# Pairing a Minibinder with a Strand and Helix of an AsnC/Lrp Domain

A site made of a strand beside a helix poses two chemical problems at once. The strand offers backbone groups that need hydrogen-bond partners, while the helix presents nonpolar and charged side chains that need a complementary surface. Here the site belongs to an AsnC/Lrp ligand binding domain-containing transcription regulator from Candidatus Verstraetearchaeota, and its partner is an 81-residue minibinder. None of these binders has been made or assayed; all structures and outcomes are computed.

Target sequence: MVLACVLVFCEPGKFEEVLRNVKELQFVKRAFSVLGRCDVVAEIDAPTLEQVGLTVYEIARIDGVTSTETLVETIM

Starting binder: ETVVEAEASSAEDAGGRDVEVDVTQLSDDTVRLRLTIPRGKGTPIRQTFRLRLSNLARDDGYYVFAFRIAGRFQPIRIRLQ

This is the structural model for those sequences.
């Protein structure tokens, strides 16, 4: 299992819809909005690093996402 | 010496040559990958990954990070100096 944290940066006014779409992705364990460095944080728990990469790509494609930063924490 | 070279995707994937990769070594075991993935229309997709080298597969002297775009496999190979 691979645990990763994704910092999601959004266009102004888009973070709520982005959060909703992020929460529906298969390997996103939880997601929430924040104030600070980014707009949305997503926690990924996926079987492989390749699936983490695919999930991050799906997040990055959401309308309103300008960029992402993913920290791969643990591979078990 | 912290110079890291990366080679995005091979030409055998019709979209593979489109990924721009920038690699920075942050420590002995940590790298930052910045990916710019073009789309047919619109703004490129920009992703940053912070990875531990110990977590990456190895192939012929390279560290490999596999990334799938639209169901396609796009390996990124990283060579440390």
């Amino acid at each position: 299992m691979v645990l990763a944290c994704v910092l999601v940066f959004c266009e102004p006014g888009k973070f709520e819809e982005v959060l909703r779409n992020v929460k529906e992705l298969q390997f996103v364990k939880r997601a929430f909005s924040v104030l600070g460095r980014c707009d949305v944080v997503a926690e990924i728990d996926a079987p492989t690093l390749e699936q983490v990469g695919l999930t991050v790509y799906e997040i990055a494609r959401i309308d309103g996402v300008t960029s992402t930063e993913t920290l791969v924490e643990t591979i078990m | 010496e912290t110079v890291v070279e990366a080679e995005a995707s091979s030409a055998e994937d019709a979209g593979g040559r489109d990924v721009e990769v920038d690699v920075t070594q942050l420590s002995d075991d940590t790298v930052r990958l910045r990916l710019t993935i073009p789309r047919g229309k619109g703004t490129p997709i920009r992703q940053t990954f912070r990875l531990r080298l110990s977590n990456l597969a190895r192939d012929d002297g390279y560290y490999v990070f596999a990334f799938r775009i639209a169901g396609r496999f796009q390996p990124i190979r990283i060579r440390l100096q």

In the starting model, binder strand 3 pairs with the target strand, the backbones of Arg46, Thr48 and Arg50 hydrogen-bonding to target Thr68, Thr70 and Val72. Side chains from binder strands 2 through 5 cover the target helix between Leu49 and Arg61.

Each trial makes one or more swaps in the incumbent, the best binder so far, and is judged against it.

## The paired strand and its adjoining loop

Trial 1 makes the swap Gln47Tyr in strand 3, where the glutamine rests against target Ala60. The model suggests that this leaves affinity lower than before, so the starting design stays. The variant has no reliably placed complex. A rigid aromatic ring may fit poorly in a space that suits a flexible amide.

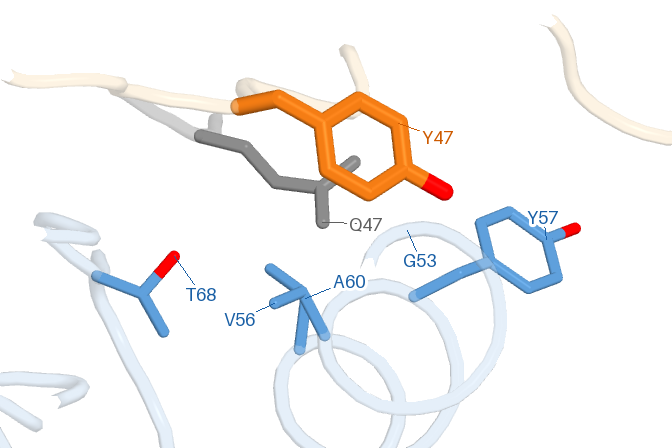
Gln47Tyr near target Val56, Tyr57 and Ala60, with the old side chain in gray, the new one in orange and target residues in blue. Each close-up shows one of several predicted models, with close polar atoms joined by dashes; only those that persist from model to model count as bonds in the text.

Trial 2 puts Leu51Arg farther along the strand, at a leucine that contacts target Val72. This variant should bind much less tightly than the incumbent. Its position on the target is uncertain, but the likely cost is the replacement of a nonpolar contact with a charged group that prefers water.

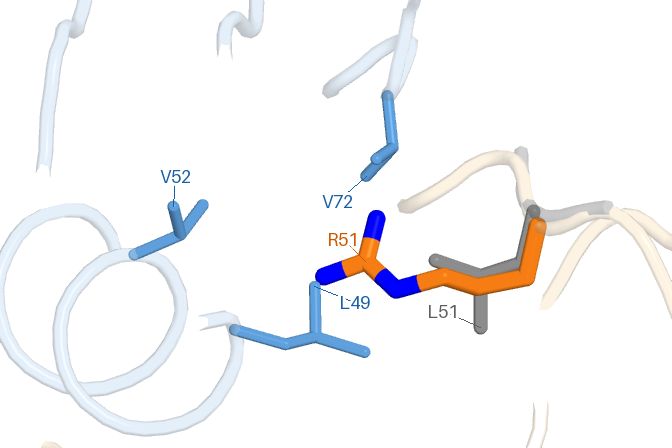
Leu51Arg, overlaid on the earlier design's pose, with target Leu49, Val52 and Val72.

Trial 3 brings the same chemistry to a loop with Leu56Arg, where the leucine only grazes target Leu49. Upon this swap, the complex is predicted to form less readily. No dependable binding geometry emerges. So light a contact hardly explains the loss, and the leucine may also support the binder's own fold.

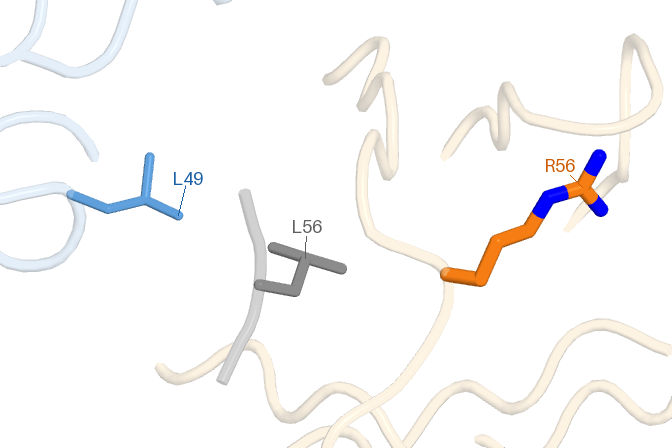
Leu56Arg beside target Leu49, superimposed on the earlier design's pose.

## The start of the target helix

Trial 4 combines Ala66Pro/Phe73Thr, in strands 4 and 5, where both original residues lie against target Glu50. The modelled interaction benefits, and the double variant becomes the incumbent. Binder Pro66 reaches target Leu49 as well as Glu50, while Thr73 has no persistent target contact. The proline ring may add nonpolar surface and stiffen the backbone, or threonine may be an easier neighbor for a carboxylate than phenylalanine is. Because the swaps come together, neither can take the credit.

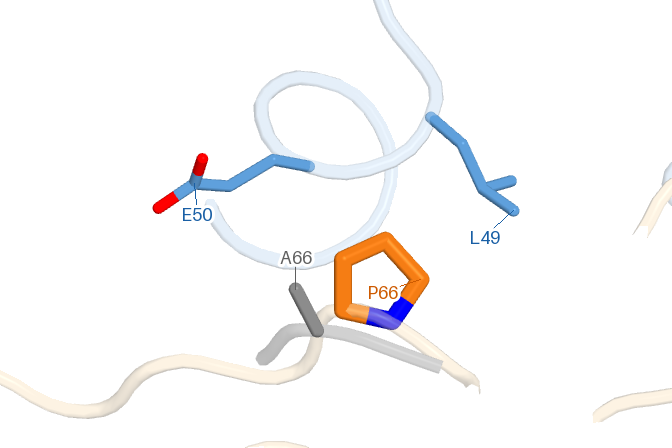
Ala66Pro with target Leu49 and Glu50.

## The helix-facing side of strand 3

Trial 5 introduces Ile45Val at an isoleucine nestled against target Tyr57, Ala60 and Arg61. The predicted result is much poorer binding. The model cannot place the variant with confidence. Valine keeps the branching but is one carbon shorter, which suggests that isoleucine's full reach is needed at this end of the helix.

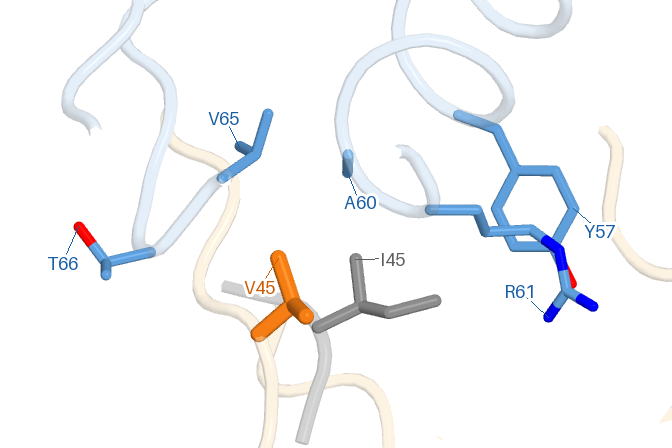
Ile45Val among target Tyr57, Ala60, Arg61, Val65 and Thr66.

Trial 6 tests Phe49Gln, at a ring that lies between Val56 of the target helix and Thr70 of the target strand. The model suggests that affinity falls far below the incumbent's. No well-defined complex results. Glutamine probably cannot reproduce the broad nonpolar surface that links the two parts of the site, and its amide is costly to bury without partners.

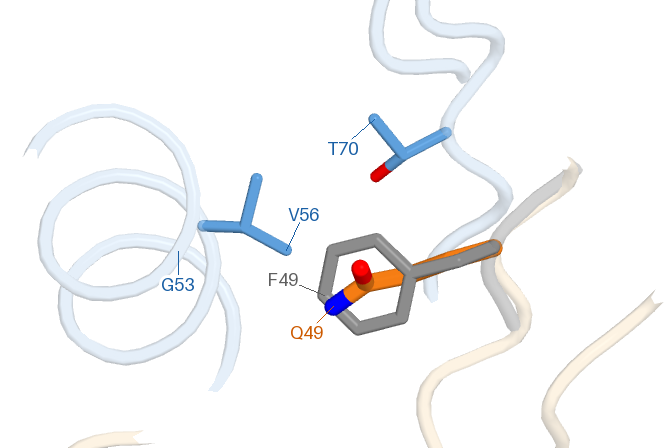
Phe49Gln with target Gly53, Val56 and Thr70.

Trial 7 makes Gln47Ile. In the incumbent, this glutamine touches target Val56 and Ala60 and hydrogen-bonds to the backbone of target Tyr57. The variant is expected to bind far less tightly, and its bound arrangement is unresolved. Isoleucine branches near the backbone and tyrosine carries a bulky ring, so both results are consistent with a preference for a slender, polar side chain.

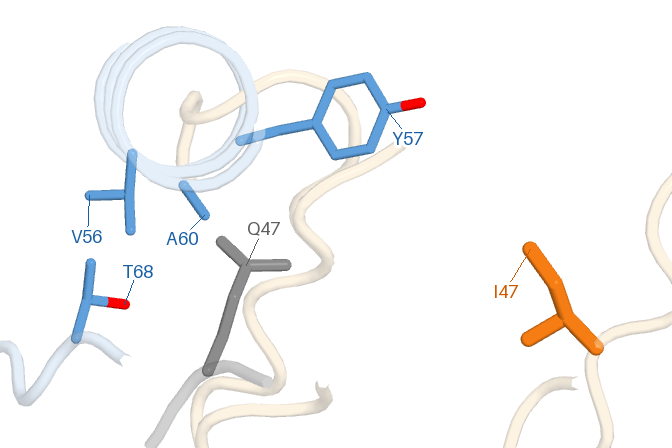
Gln47Ile, overlaid on the earlier design's pose, near target Val56, Tyr57, Ala60 and Thr68.

Trial 8 changes both neighbors with Gln47Tyr/Phe49His, replacing the glutamine at target Val56, Tyr57 and Ala60 and the phenylalanine at target Val56 and Thr70. With these swaps, the complex is computed to form much less readily. There is no trustworthy structure to inspect. Tyrosine is already unfavorable in the starting design, and histidine is smaller and more polar than phenylalanine, so either or both could be responsible.

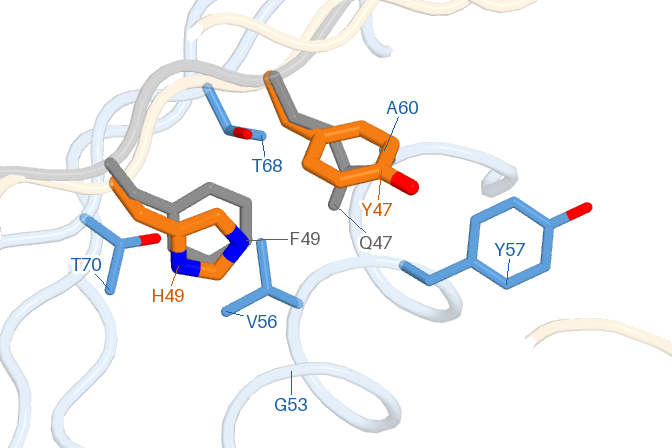
Gln47Tyr/Phe49His with target Val56, Tyr57, Ala60 and Thr70.

## The middle of the site and a nearby loop

Trial 9 makes Arg68Ala in strand 4. In the incumbent, the arginine lies against target Glu50 and forms a salt bridge with it. The predicted interaction benefits, and Ala68 is carried forward with Pro66 and Thr73. The alanine sits against target Gly53 and Leu54. Elsewhere, binder Thr73 gains contact with target Glu50, and binder Gln47 loses its hydrogen bond to target Tyr57.

Glycine leaves a shallow spot on a helix, and a methyl group plausibly fits it well. That close fit may be worth more than the salt bridge, which requires a long side chain to give up both mobility and surrounding water.

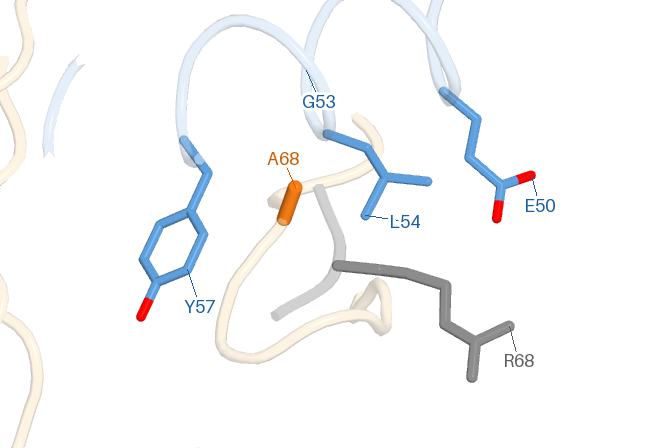
Arg68Ala with target Glu50, Gly53, Leu54 and Tyr57.

Trial 10 places Gly42Arg in a binder loop, at a residue with no lasting target contact. The computed verdict is much poorer binding. The variant finds no convincing placement, and interface contacts do not explain why. Glycine can adopt backbone angles that strain other residues, so the loop leading into strand 3 may depend on it.

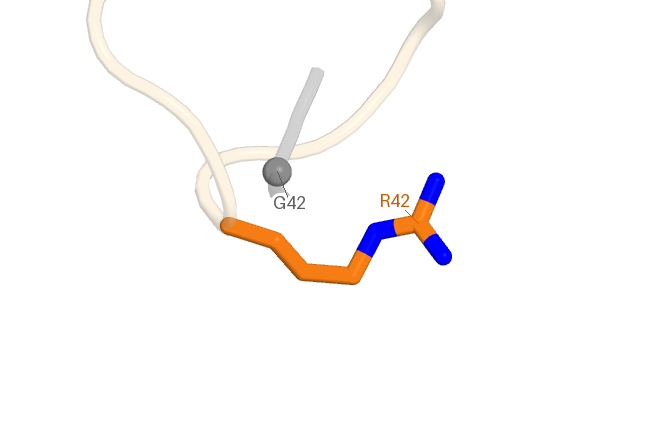
Gly42Arg, with no target residue near enough to draw.

Trial 11 tries Phe49Ser, removing the ring that meets target Val56 and Thr70. The model suggests that this leaves affinity far lower than before. The binding geometry is again uncertain. Serine, glutamine and histidine are all smaller and more polar than phenylalanine, which points to a need for nonpolar bulk here, although histidine appears only in a double swap.

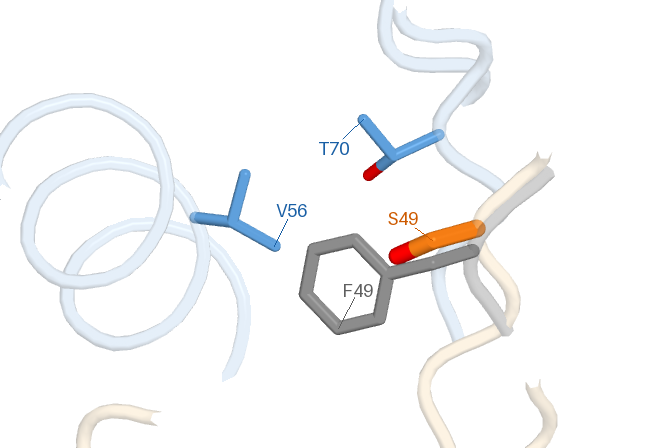
Phe49Ser with target Val56 and Thr70.

Trial 12 makes Ile69Val in strand 4, where the isoleucine leans on target Tyr57. The variant is expected to bind more tightly than the incumbent, and it takes over that role. Valine keeps the same partner, so the contacts alone do not explain the gain. The shorter side chain may let the sheet settle more comfortably against the ring. The same swap is very costly at binder position 45, showing how much a conservative change depends on its surroundings.

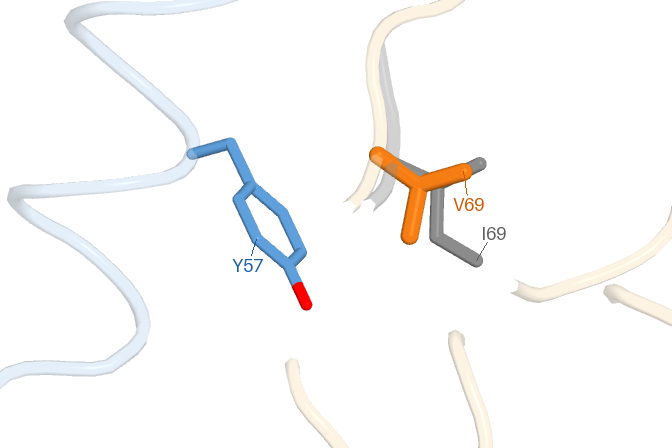
Ile69Val beside target Tyr57.

## Charges on and around the interface

Trial 13 introduces Pro75Arg in strand 5, at a proline with no regular partner on the target. Upon this swap, the complex is predicted to form less readily. The arginine finds no partner either. The backbone of binder Ala70 gains a hydrogen bond to target Tyr57, but binder Ala68 loses contact with target Gly53. Removing the proline may shift how the sheet sits on the helix.

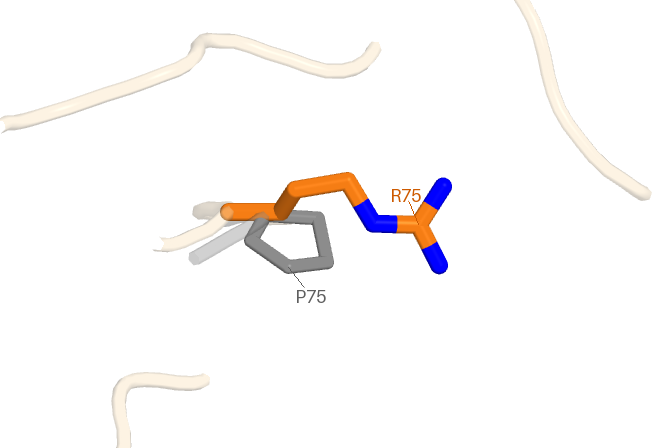
Pro75Arg, with no target residue within drawing range.

Trial 14 combines Arg17Ala/Arg50Glu. Binder Arg17 is a loop residue without sustained target contact, whereas Arg50 forms a salt bridge with target Glu69, touches target Leu71 and pairs with the backbone of target Thr70 and Val72. The modelled interaction suffers greatly. Ala17 remains uninvolved, and the new glutamate keeps the backbone bonds and the leucine contact, but it puts a negative charge beside target Glu69. Turning attraction into repulsion is the likeliest cause, though a contribution from Arg17Ala cannot be excluded.

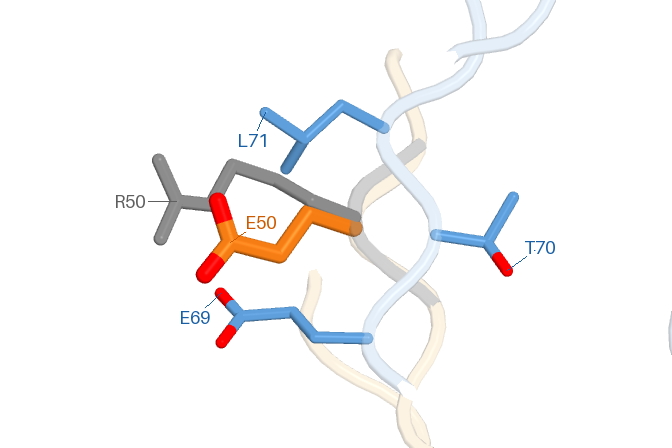
Arg50Glu with target Glu69, Thr70 and Leu71.

Trial 15 reverses a loop charge with Arg79Asp, at a residue that does not consistently meet the target. The prediction is poorer binding. Aspartate also stays out of the interface, while binder Thr73 gains a hydrogen bond to target Glu50. These contacts do not account for the loss; a more negative binder may be less suited to a site bearing several glutamates.

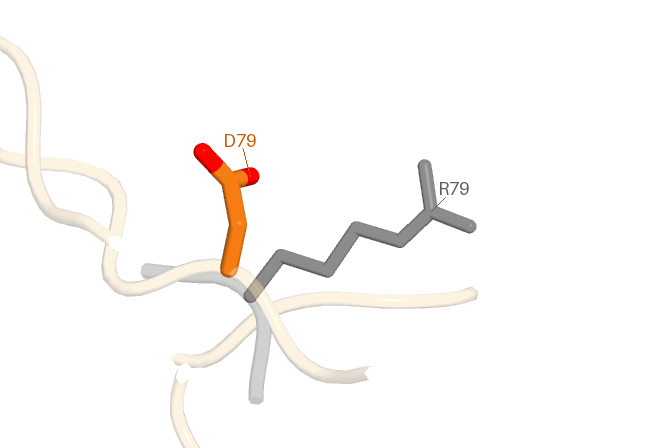
Arg79Asp, with no target residue close enough to appear.

## The rim along target Leu49 and Leu54

Trial 16 makes Gly71Tyr in the loop between strands 4 and 5, where the glycine brushes target Leu54. The model suggests that affinity ends up much lower than before. It yields no settled complex. The large ring may crowd the helix, or the turn may need glycine's backbone freedom.

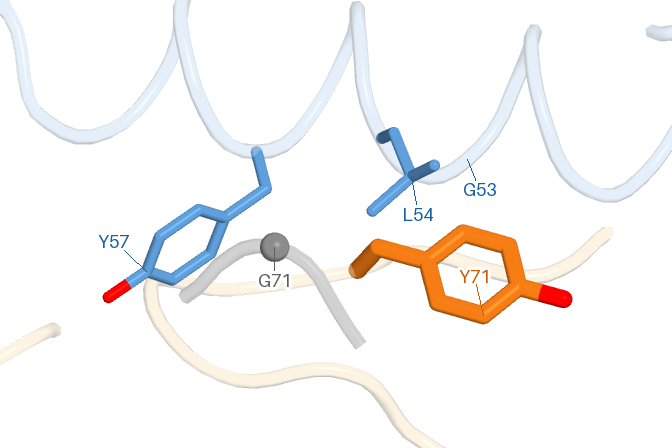
Gly71Tyr, superimposed on the earlier design's pose, with target Gly53, Leu54 and Tyr57.

Trial 17 tests Phe65Ile in strand 4, where the ring rests on target Leu49. In the model, this variant should bind less tightly than the incumbent. Isoleucine loses hold of the target, and the contacts rearrange. Binder Phe67 now meets target Leu49 and Gly53, while binder Ala68 trades target Gly53 for Tyr57. Binder Val69 loses that tyrosine, and the salt bridge from binder Arg50 to target Glu69 disappears. The reach of Phe65 probably helps to seat the whole sheet.

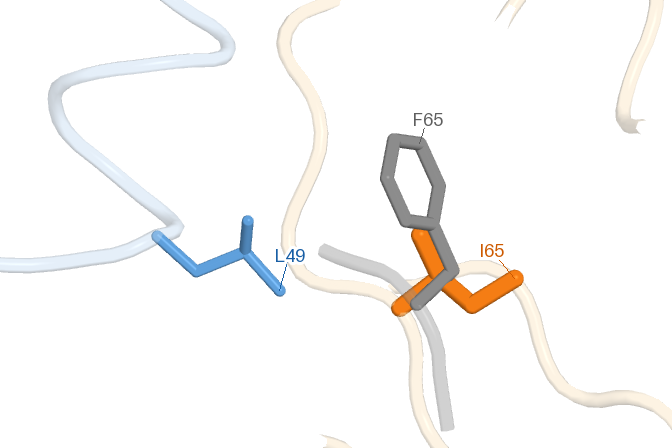
Phe65Ile beside target Leu49.

Trial 18 makes Arg72Glu in strand 5, at an arginine that only skims target Leu54. The predicted interaction suffers, and the incumbent stands. Glutamate skims the same leucine, and binder Asn55 gains a hydrogen bond to the backbone of target Glu73. Nothing in these contacts explains the decline, though added negative charge may again be unfavorable.

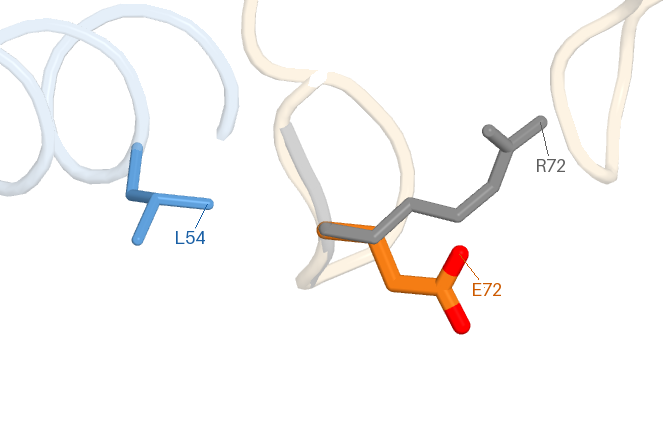
Arg72Glu beside target Leu54.

## The interface as a whole

The best design is Ala66Pro/Arg68Ala/Ile69Val/Phe73Thr. It is predicted to bind far better than the starting binder, and its interface is modelled with confidence.

Final binder: ETVVEAEASSAEDAGGRDVEVDVTQLSDDTVRLRLTIPRGKGTPIRQTFRLRLSNLARDDGYYVFPFAVAGRTQPIRIRLQ

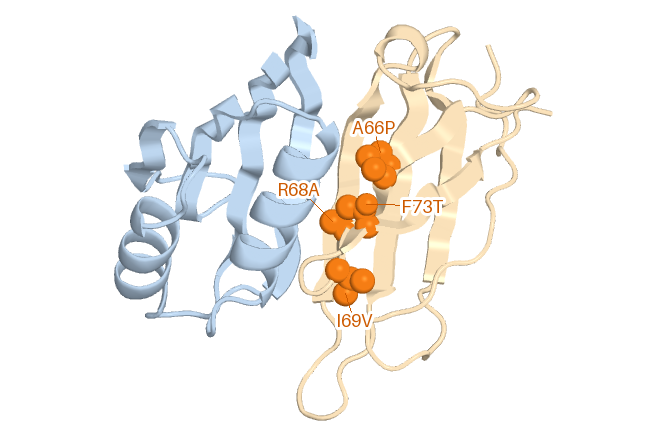
The final complex, with the target in pale blue, the binder in pale orange and the side chains that differ from the start as orange spheres.

The predictions favor a binder strand that pairs with the backbone of target Thr68, Thr70 and Val72 and carries closely matched side chains. On that strand, they favor a full-length isoleucine at 45, a slender glutamine at 47, a large nonpolar ring at 49 and leucine at 51, probably with a positive charge at 50 opposite target Glu69.

Over the helix, they favor binder Phe65 against target Leu49 and compact residues beyond it: alanine at 68 against target Gly53 and Leu54, valine at 69 against target Tyr57, and Pro66 with Thr73 as a pair. They disfavor polar or charged replacements for binder Phe49, Leu51 and Leu56, large side chains in place of binder Gly42, Gly71 or Pro75, and swaps from arginine to an acidic residue, even outside the main contact surface.